# Side-chain swaps in a nanobody against a Roseburia sigma-70 region 2 protein

## The starting design

The starting design is a 123-residue nanobody (VHH) directed at an RNA polymerase sigma-70 region 2 domain-containing protein from Roseburia. The target sequence may represent just one domain of that protein.

Target sequence: MDKHEFEQFVTEHGKDILRFCRMNAGSTERGNELYQDTMVKLLEKQKKLDAAQNIKSYAMQTAILLWKARKIRRRNRHF

Starting design: QVQLVESGGGLVQAGGSLRLSCAASGFTGFVLGGGWYRQAPGKEREFVAAIDWGIDVPYYADSVKGRFTISRDNAKNTVYLQMNSLKPEDTAVYYCAVRVYDSDGGPTAKDYWGQGTQVTVSS

A model of the two together, with the target as the first chain:
């Protein structure tokens, strides 16, 4: 997935993924942090992302996995 | 090398407005988010506003809600802070921070900070 394709994906689905992250994290602040971590992970795992048949579902699954691991790692709380 | 260019600070009377800009360059990849922090003399740096890249979902510190508006321009890799209804307590050095995924710099994102711009609000 190139830069333009990633920007298009975020424009089309980013708000849904953010909403999902906020629901799973239980607060706006923690949900925003989870969303950011999810987007970074998608960029790091581009080969898996490119192979996924449903990129939005893959992103949400990634967010769930990151949330379960979150209490071991601290992230930028603001964005 | 990632570079941040901040502009738009200065002196303004209470009730006035200023618009801060922070332009990021010198990378291959994406700006993933941006925000503004401020530090008044003798105080800890505090959060002001942040916005995510690719969606226009901002969030704000309670002290600036309704008066400040954060926005972005993805084509210019720039984050803006529109500051309206300024109060003397808004006087501080304002720092831009951006999170950049630099595809040439490894598989991680990093936070970069501007040098700060002074905002002074007189009564």
């Amino acid at each position: 997935m190139d830069k333009h394709e990633f920007e298009q994906f975020v424009t089309e689905h980013g708000k849904d993924i953010l909403r999902f992250c906020r629901m799973n994290a239980g607060s706006t602040e923690r949900g925003n942090e989870l969303y950011q971590d999810t987007m970074v992970k998608l960029l790091e795992k581009q080969k898996k992302l490119d192979a996924a048949q449903n990129i939005k579902s893959y992103a949400m699954q990634t967010a769930i996995l990151l949330w379960k691991a979150r209490k071991i790692r601290r992230r930028n709380r603001h964005f | 090398q990632v570079q941040l260019v901040e502009s738009g600070g200065g002196l303004v009377q209470a009730g006035g407005s200023l618009r801060l800009s922070c332009a990021a360059s010198g990378f291959t990849g994406f700006v993933l988010g941006g925000g503004w922090y401020r530090q008044a003399p003798g105080k800890e740096r505090e959060f002001v506003a942040a916005i995510d890249w690719g969606i226009d979902v901002p969030y704000y510190a309670d002290s600036v809600k309704g008066r400040f508006t954060i926005s972005r321009d993805n084509a210019k890799n720039t984050v803006y802070l529109q500051m309206n209804s300024l109060k003397p307590e808004d006087t501080a050095v304002y720092y831009c921070a951006v999170r950049v995924y630099d595809s040439d710099g490894g598989p991680t994102a990093k936070d970069y900070w501007g040098q700060g711009t002074q905002v002074t609000v007189s009564s």

All structures and binding effects described here are inferred by computation rather than observed. Residues are numbered sequentially along each chain, not by an antibody scheme.

In the binder's CDR1, Phe30 lies against target Lys3, Phe6, Glu7 and Leu43. In CDR2, Ile55 rests among target Val10, Gly14, Lys15, Leu18 and Tyr35, while Asp52 hydrogen-bonds to target Gln36. In CDR3, Arg99 forms a salt bridge with target Asp37, and Tyr101 meets target Leu43. The target's last residues, His78 and Phe79, reach the binder's framework around Tyr37 and Phe47.

Each variant is made from, and compared with, the parent, meaning the best design up to that point.

## G33L

The G33L variant looks like a far better binder than the parent in the prediction. Gly33 in CDR1 only grazes target Gln36 and Phe79, whereas leucine sits against both and against His78, probably filling space that glycine leaves empty. Nearby, binder Arg99 trades its salt bridge with target Asp37 for a hydrogen bond to Gln36, and binder Asp111 and Trp113 take over its contact with target Phe79. This variant becomes the parent.

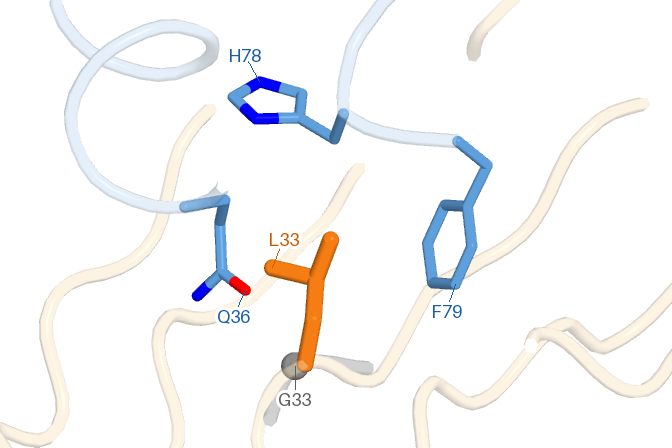
G33L, with the old residue in gray, the new side chain in orange and target Gln36, His78 and Phe79 in blue. Each close-up shows one of several predicted models, with close polar atoms joined by dashes; the text follows the consensus of the predictions, so the two can differ.

## P107V

Predicted affinity for the P107V variant stays about the same. Pro107 in CDR3 only brushes target Leu43 and Glu44, and valine brushes Glu44 alone. Both side chains are small, nonpolar and peripheral, so little seems to be at stake. The parent is unchanged.

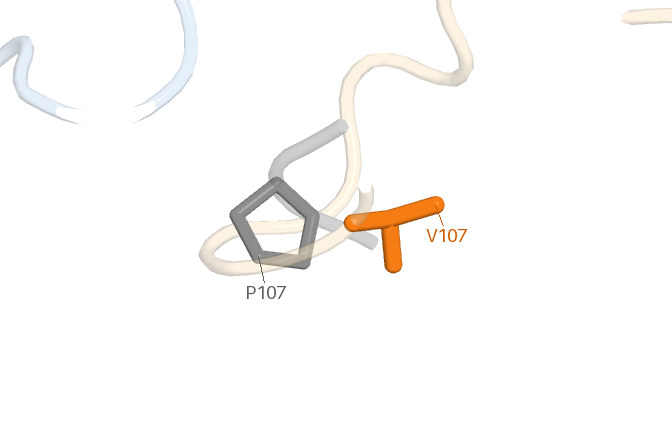
P107V, with no target residue near enough to be drawn.

## G29Y/V57Y

As a result of G29Y/V57Y, predicted affinity decreases. Tyr29 in CDR1 keeps glycine's backbone hydrogen bond to target Lys3 and adds nothing. In CDR2, Val57 lies against target Lys15 and Leu18, while tyrosine leaves Lys15, keeps Leu18 and hydrogen-bonds to Arg22. Binder Arg99 loses its bond to target Gln36. The new bond evidently does not make up for the pair's cost, which cannot be assigned to either swap. Both are dropped.

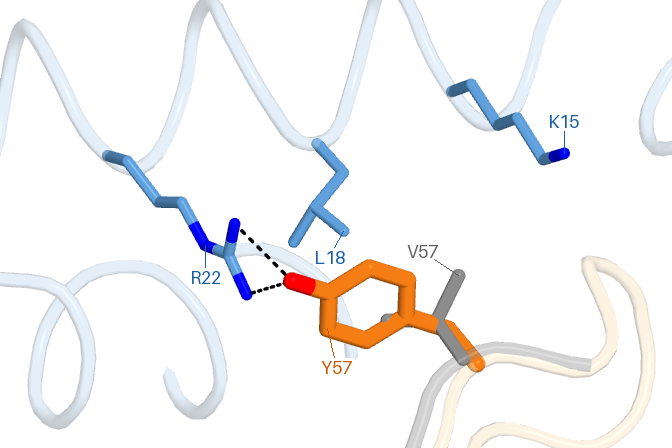
V57Y beside target Lys15, Leu18 and Arg22.

## V57F/A109F

According to the prediction, V57F/A109F makes the binder far worse at holding the target. In the parent, Val57 meets target Lys15 and Leu18, and Ala109 in CDR3 meets target Val40. The variant cannot be placed reliably, so its contacts are unknown. Either ring may be too large for a site that accommodates a small side chain. Neither swap is kept.

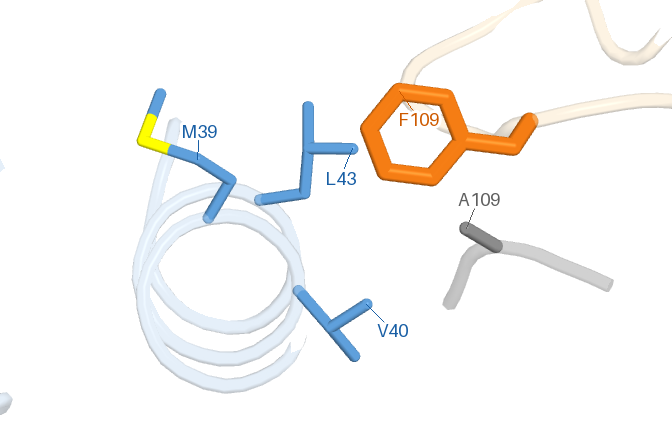
A109F with target Met39, Val40 and Leu43.

## A50S/A97T

Where A50S/A97T is made, predicted affinity is roughly preserved. Ala50 in CDR2 touches target His78 and Ala97 in CDR3 touches target Phe79, but their small polar replacements make no lasting contact. Those alanine contacts with the target's tail therefore appear to contribute little. The parent stays.

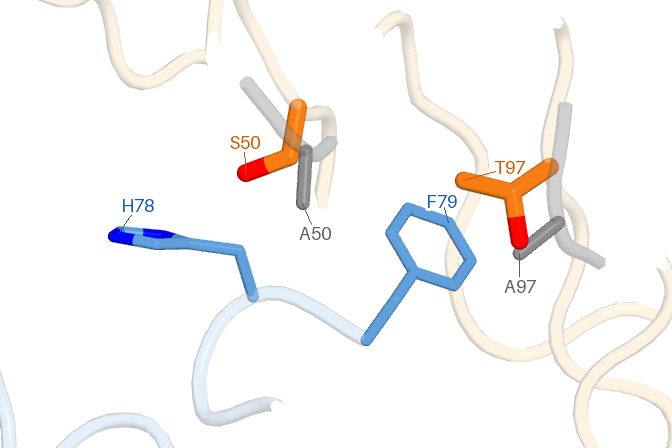
A50S and A97T near target His78 and Phe79.

## I55F

In the model, the I55F variant looks like a much worse binder than the parent. Ile55 in CDR2 nestles among target Val10, Gly14, Lys15, Leu18 and Tyr35, and with phenylalanine no dependable binding position emerges. Both residues are hydrophobic, which suggests that shape matters here: a long, rigid ring may not fit where a compact, branched chain does. Ile55 is retained.

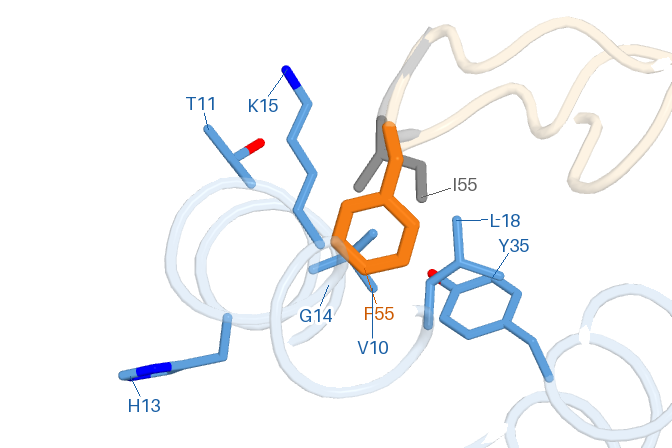
The I55F variant laid onto the parent's pose, with target Val10, Thr11, His13, Gly14, Lys15, Leu18 and Tyr35.

## Y59D

Predicted affinity for the Y59D variant goes down. Tyr59 in CDR2 rests on target Asn32 and His78. Aspartate loses Asn32 but hydrogen-bonds to His78 and forms a salt bridge with target Arg77. Charged groups pay a price for shedding water, so these bonds to the target's tail may be worth less than the ring's broad contact. The swap is discarded.

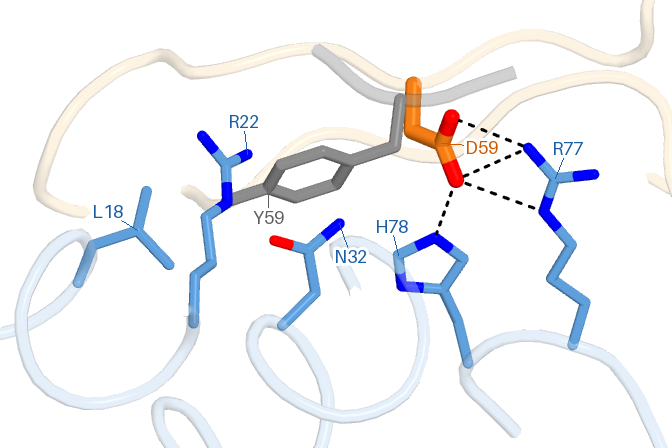
Y59D with target Leu18, Arg22, Asn32, Arg77 and His78.

## D52G

As a result of D52G, computed affinity decreases sharply. Asp52 in CDR2 lies against target Tyr35 and hydrogen-bonds to Gln36, and glycine does neither. Binder Arg99 also loses its bond to Gln36, while Thr108 and Ala109 come away from target Glu44 and Val40. The aspartate probably anchors the binder, and glycine may additionally loosen the loop. Asp52 stays.

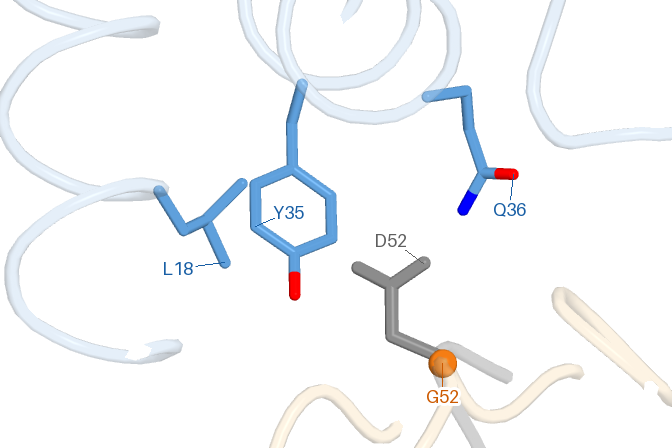
D52G beside target Leu18, Tyr35 and Gln36.

## V57R

According to the prediction, V57R leaves the binder far worse at holding the target. Valine's contacts with target Lys15 and Leu18 give way to a complex with no trustworthy arrangement. Repulsion from target Lys15 and Arg22 is plausible, but size may also matter, since the variants with uncharged tyrosine or phenylalanine here also lose ground, albeit alongside other swaps. Val57 remains.

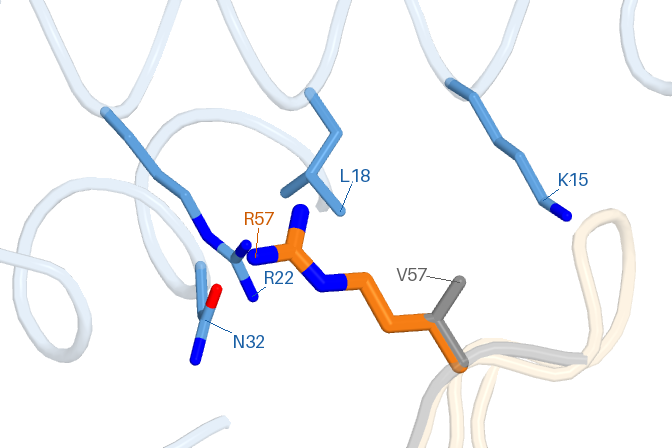
The V57R variant superimposed on the parent's pose, with target Lys15, Leu18, Arg22 and Asn32.

## G35S/T108M

Where G35S/T108M is made, modelled affinity is essentially preserved. Position 35 in CDR1 only skims target Phe79, whether as glycine or serine. In CDR3, methionine keeps Thr108's contact with target Glu44 but cannot reproduce its hydrogen bond, which therefore seems dispensable. Neither swap is carried forward.

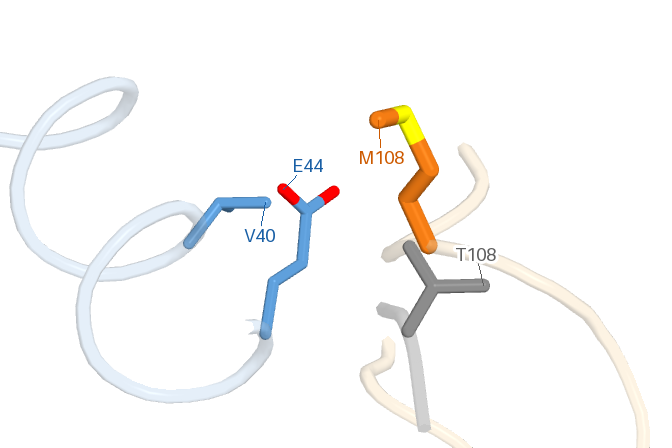
T108M near target Val40 and Glu44.

## F30Y

The F30Y variant looks like a better binder than the parent in the prediction. Tyrosine keeps this CDR1 ring's contacts with target Lys3, Phe6 and Leu43 and adds a hydrogen bond to Gln46. In CDR3, Tyr101 gains target Val40 as Ala109 leaves it, and Arg99 loses its bond to target Gln36. The likely benefit is a polar contact added without sacrificing the hydrophobic fit. This variant becomes the parent.

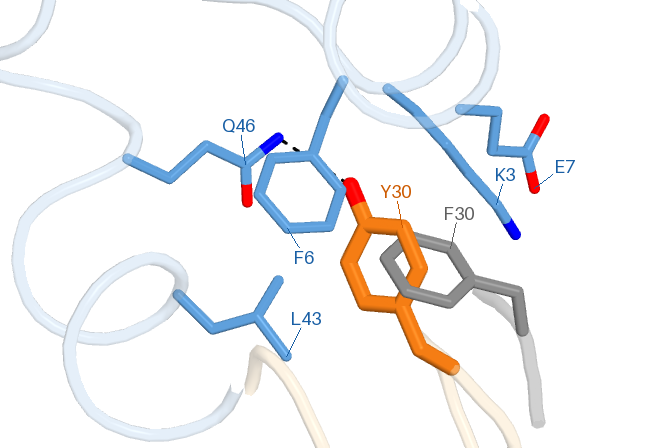
F30Y among target Lys3, Phe6, Glu7, Leu43 and Gln46.

## G29T

Predicted affinity for the G29T variant goes down. The backbone hydrogen bond from this CDR1 position to target Lys3 persists, but binder Leu32 loses contact with target Leu43. Like tyrosine earlier, threonine finds no partner for its side chain, so the loop may prefer the backbone freedom of glycine. Gly29 is kept.

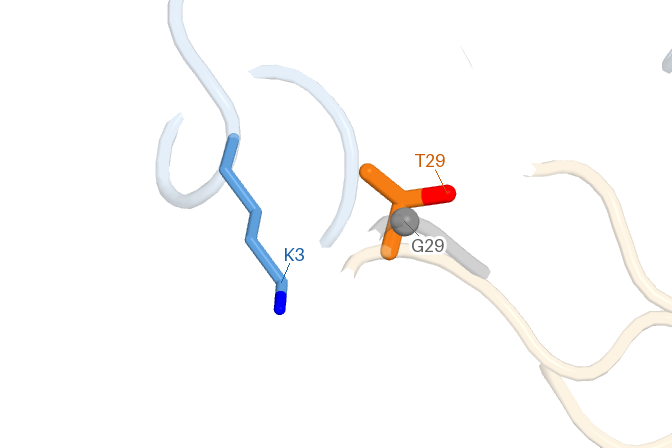
G29T next to target Lys3.

## G54L/D56G

As a result of G54L/D56G, predicted affinity decreases. In CDR2, Gly54 only grazes target Val10 and Thr11, whereas leucine presses against Phe6 and Val10. Position 56 has no persistent target contact in either form. The contacts do not explain the decline, although moving a glycine could disturb the loop around binder Ile55. Both swaps are set aside.

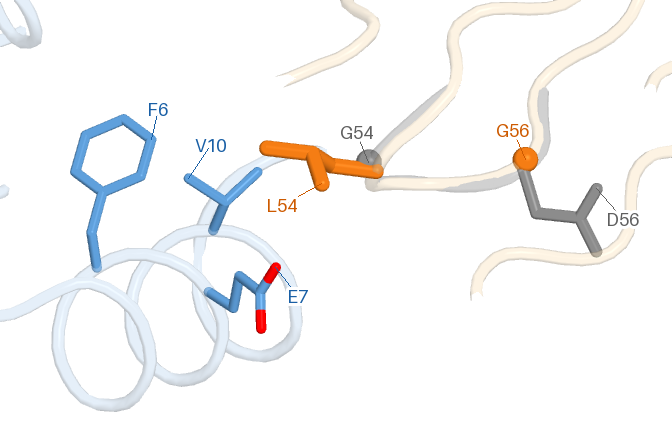
G54L and D56G with target Phe6, Glu7 and Val10.

## R99A

According to the prediction, R99A makes the binder much worse at holding the target. In this parent, Arg99 in CDR3 hydrogen-bonds to the backbone of target His78, and with alanine the binder has no well-defined placement. The arginine changes partners from design to design, so its long, polar side chain may matter more than any particular bond. It is retained.

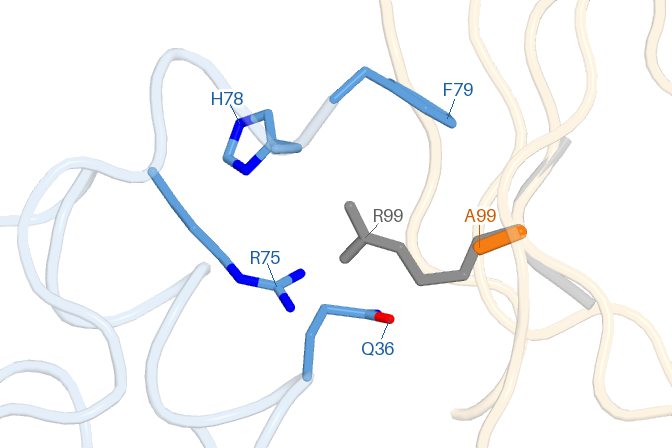
The R99A variant laid onto the parent's pose, with target Gln36, Arg75, His78 and Phe79.

## G35S

Where G35S is made alone, predicted affinity is about level. Glycine's faint contact with target Phe79 disappears with serine. Together with the earlier paired variant, this suggests that the position tolerates a small polar side chain without profiting from it. The parent is unchanged.

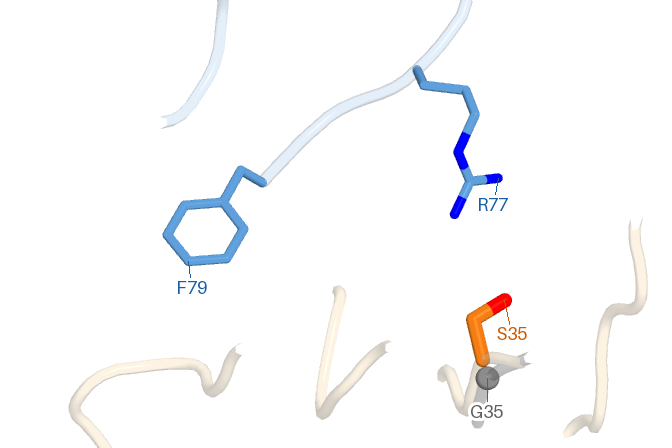
G35S near target Arg77 and Phe79.

## L32Y/Y59D

The L32Y/Y59D variant looks like a far worse binder than the parent, and its modelled placement is unreliable. In the parent, Leu32 in CDR1 touches target Leu43 and makes a backbone hydrogen bond to Gln36, while Tyr59 rests on target Asn32. Y59D alone lowers predicted affinity less severely on an earlier parent, so crowding by Tyr32 may add to the loss. Neither swap is adopted.

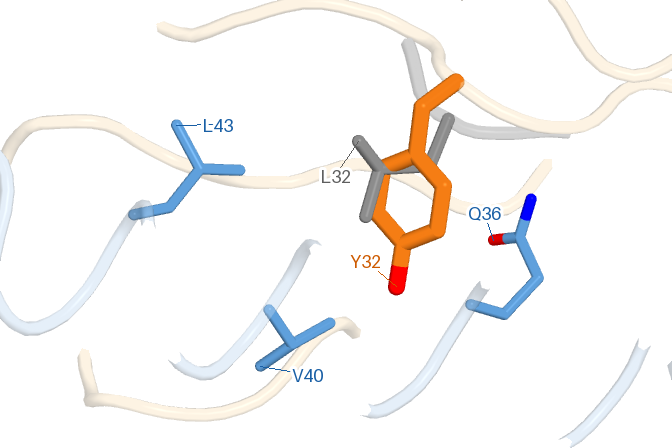
L32Y, with the variant superimposed on the parent's pose, beside target Gln36, Val40 and Leu43.

## G34F/D111T

Predicted affinity for the G34F/D111T variant goes up. Gly34 in CDR1 skims target Phe79 and Asp111 in CDR3 lies against it, yet neither replacement contacts the target consistently. Binder Gly29 and Tyr30 also lose target Lys3, and Tyr30 loses its bond to Gln46. These contacts do not account for the gain. Better packing within the nanobody is one possibility, but neither swap can be credited separately. This variant becomes the parent.

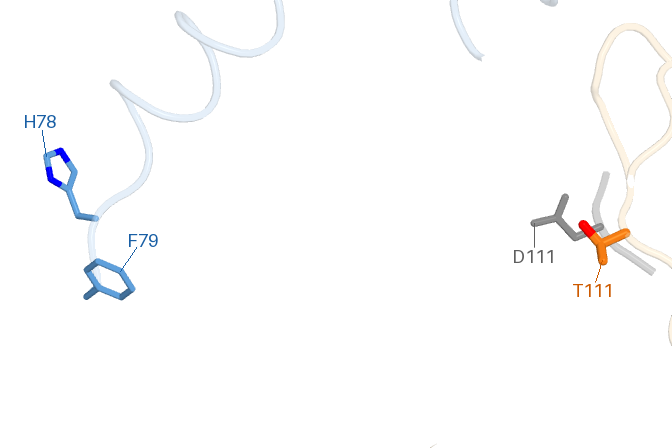
D111T near target His78 and Phe79.

## G54L/K110Y

As a result of G54L/K110Y, computed affinity decreases. Leu54 turns glycine's glancing contact with target Val10 into a firm one, while position 110 in CDR3 stays clear of the target. The binder shifts, and its Tyr30 regains target Lys3 and the bond to Gln46. Both variants containing G54L fall behind despite added contact, which hints that CDR2 needs this glycine, though the swap is never tested alone. The parent stays.

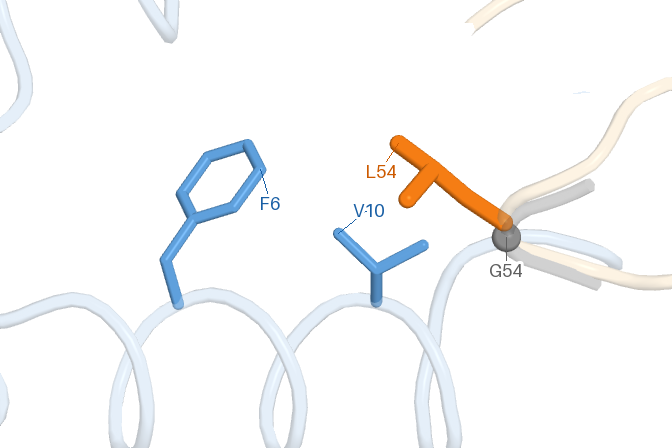
G54L beside target Phe6 and Val10.

## L32V/A109Y

According to the prediction, L32V/A109Y makes the binder far worse at holding the target. Leu32 lightly touches target Gln36, Met39, Val40 and Leu43, while the shorter valine reaches only Leu43. Tyr109 meets target Val40 more fully than alanine does. A gap at position 32 or excess bulk at 109 could be responsible, the latter echoing the variant containing A109F. Both swaps are dropped.

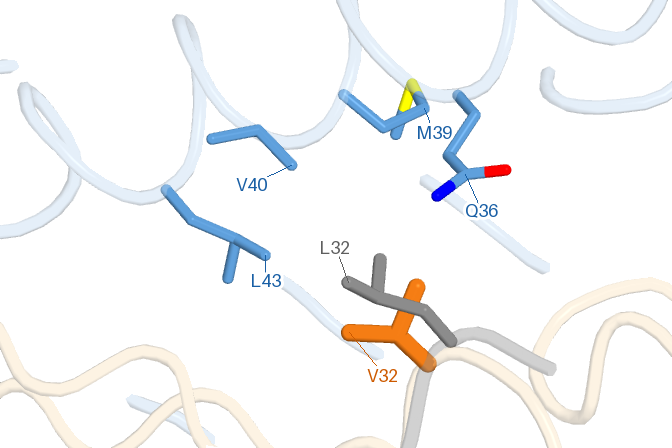
L32V with target Gln36, Met39, Val40 and Leu43.

## The final design

The best design overall is F30Y/G33L/G34F/D111T. It is predicted to bind far better than the starting design, and its interface is modelled with confidence.

Final design: QVQLVESGGGLVQAGGSLRLSCAASGFTGYVLLFGWYRQAPGKEREFVAAIDWGIDVPYYADSVKGRFTISRDNAKNTVYLQMNSLKPEDTAVYYCAVRVYDSDGGPTAKTYWGQGTQVTVSS

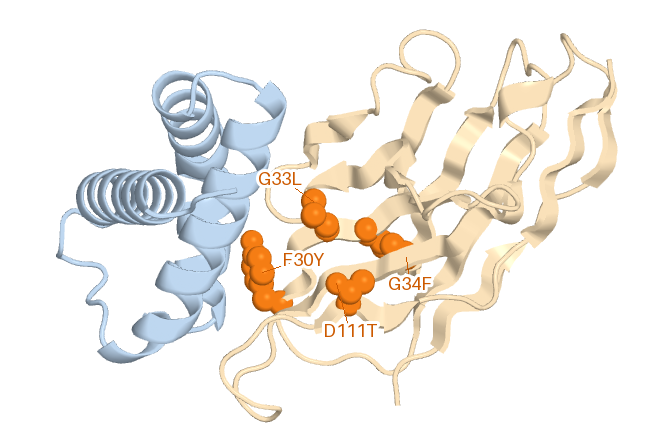
The whole final complex, with the target in pale blue, the binder in pale orange and the side chains that differ from the start as orange spheres.

## What the target wants from a binder

The predictions favor a close fit to the target's helices. In CDR2, this means compact, branched side chains: Ile55 against target Val10, Gly14, Lys15, Leu18 and Tyr35, and Val57 beside target Lys15. The ring of binder Tyr59 covers target Leu18 and Asn32. At target Gln36, the predictions favor a hydrogen-bonding partner, Asp52, together with the nonpolar bulk of Leu33.

Aromatic residues cover the neighboring surface, with binder Tyr30 on target Phe6 and Leu43, and Tyr101, never varied, on target Val40, Leu43 and Glu44. Tyrosine is favored over phenylalanine at position 30, although its bond to target Gln46 does not persist. Arg99 and the Phe34/Thr111 pair are also worth keeping, despite lacking firm target contacts in the final model.

The predictions disfavor a ring at binder position 55, arginine at 57, aspartate at 59, threonine at 29, and removal of the Asp52 or Arg99 side chain. Paired swaps caution, less directly, against rings at 57 and 109 and against replacing Leu32 or Gly54. Modest changes at 35, 50, 97, 107 and 108 appear neutral. Extra contacts alone are a poor guide, as several variants gain them while losing predicted affinity.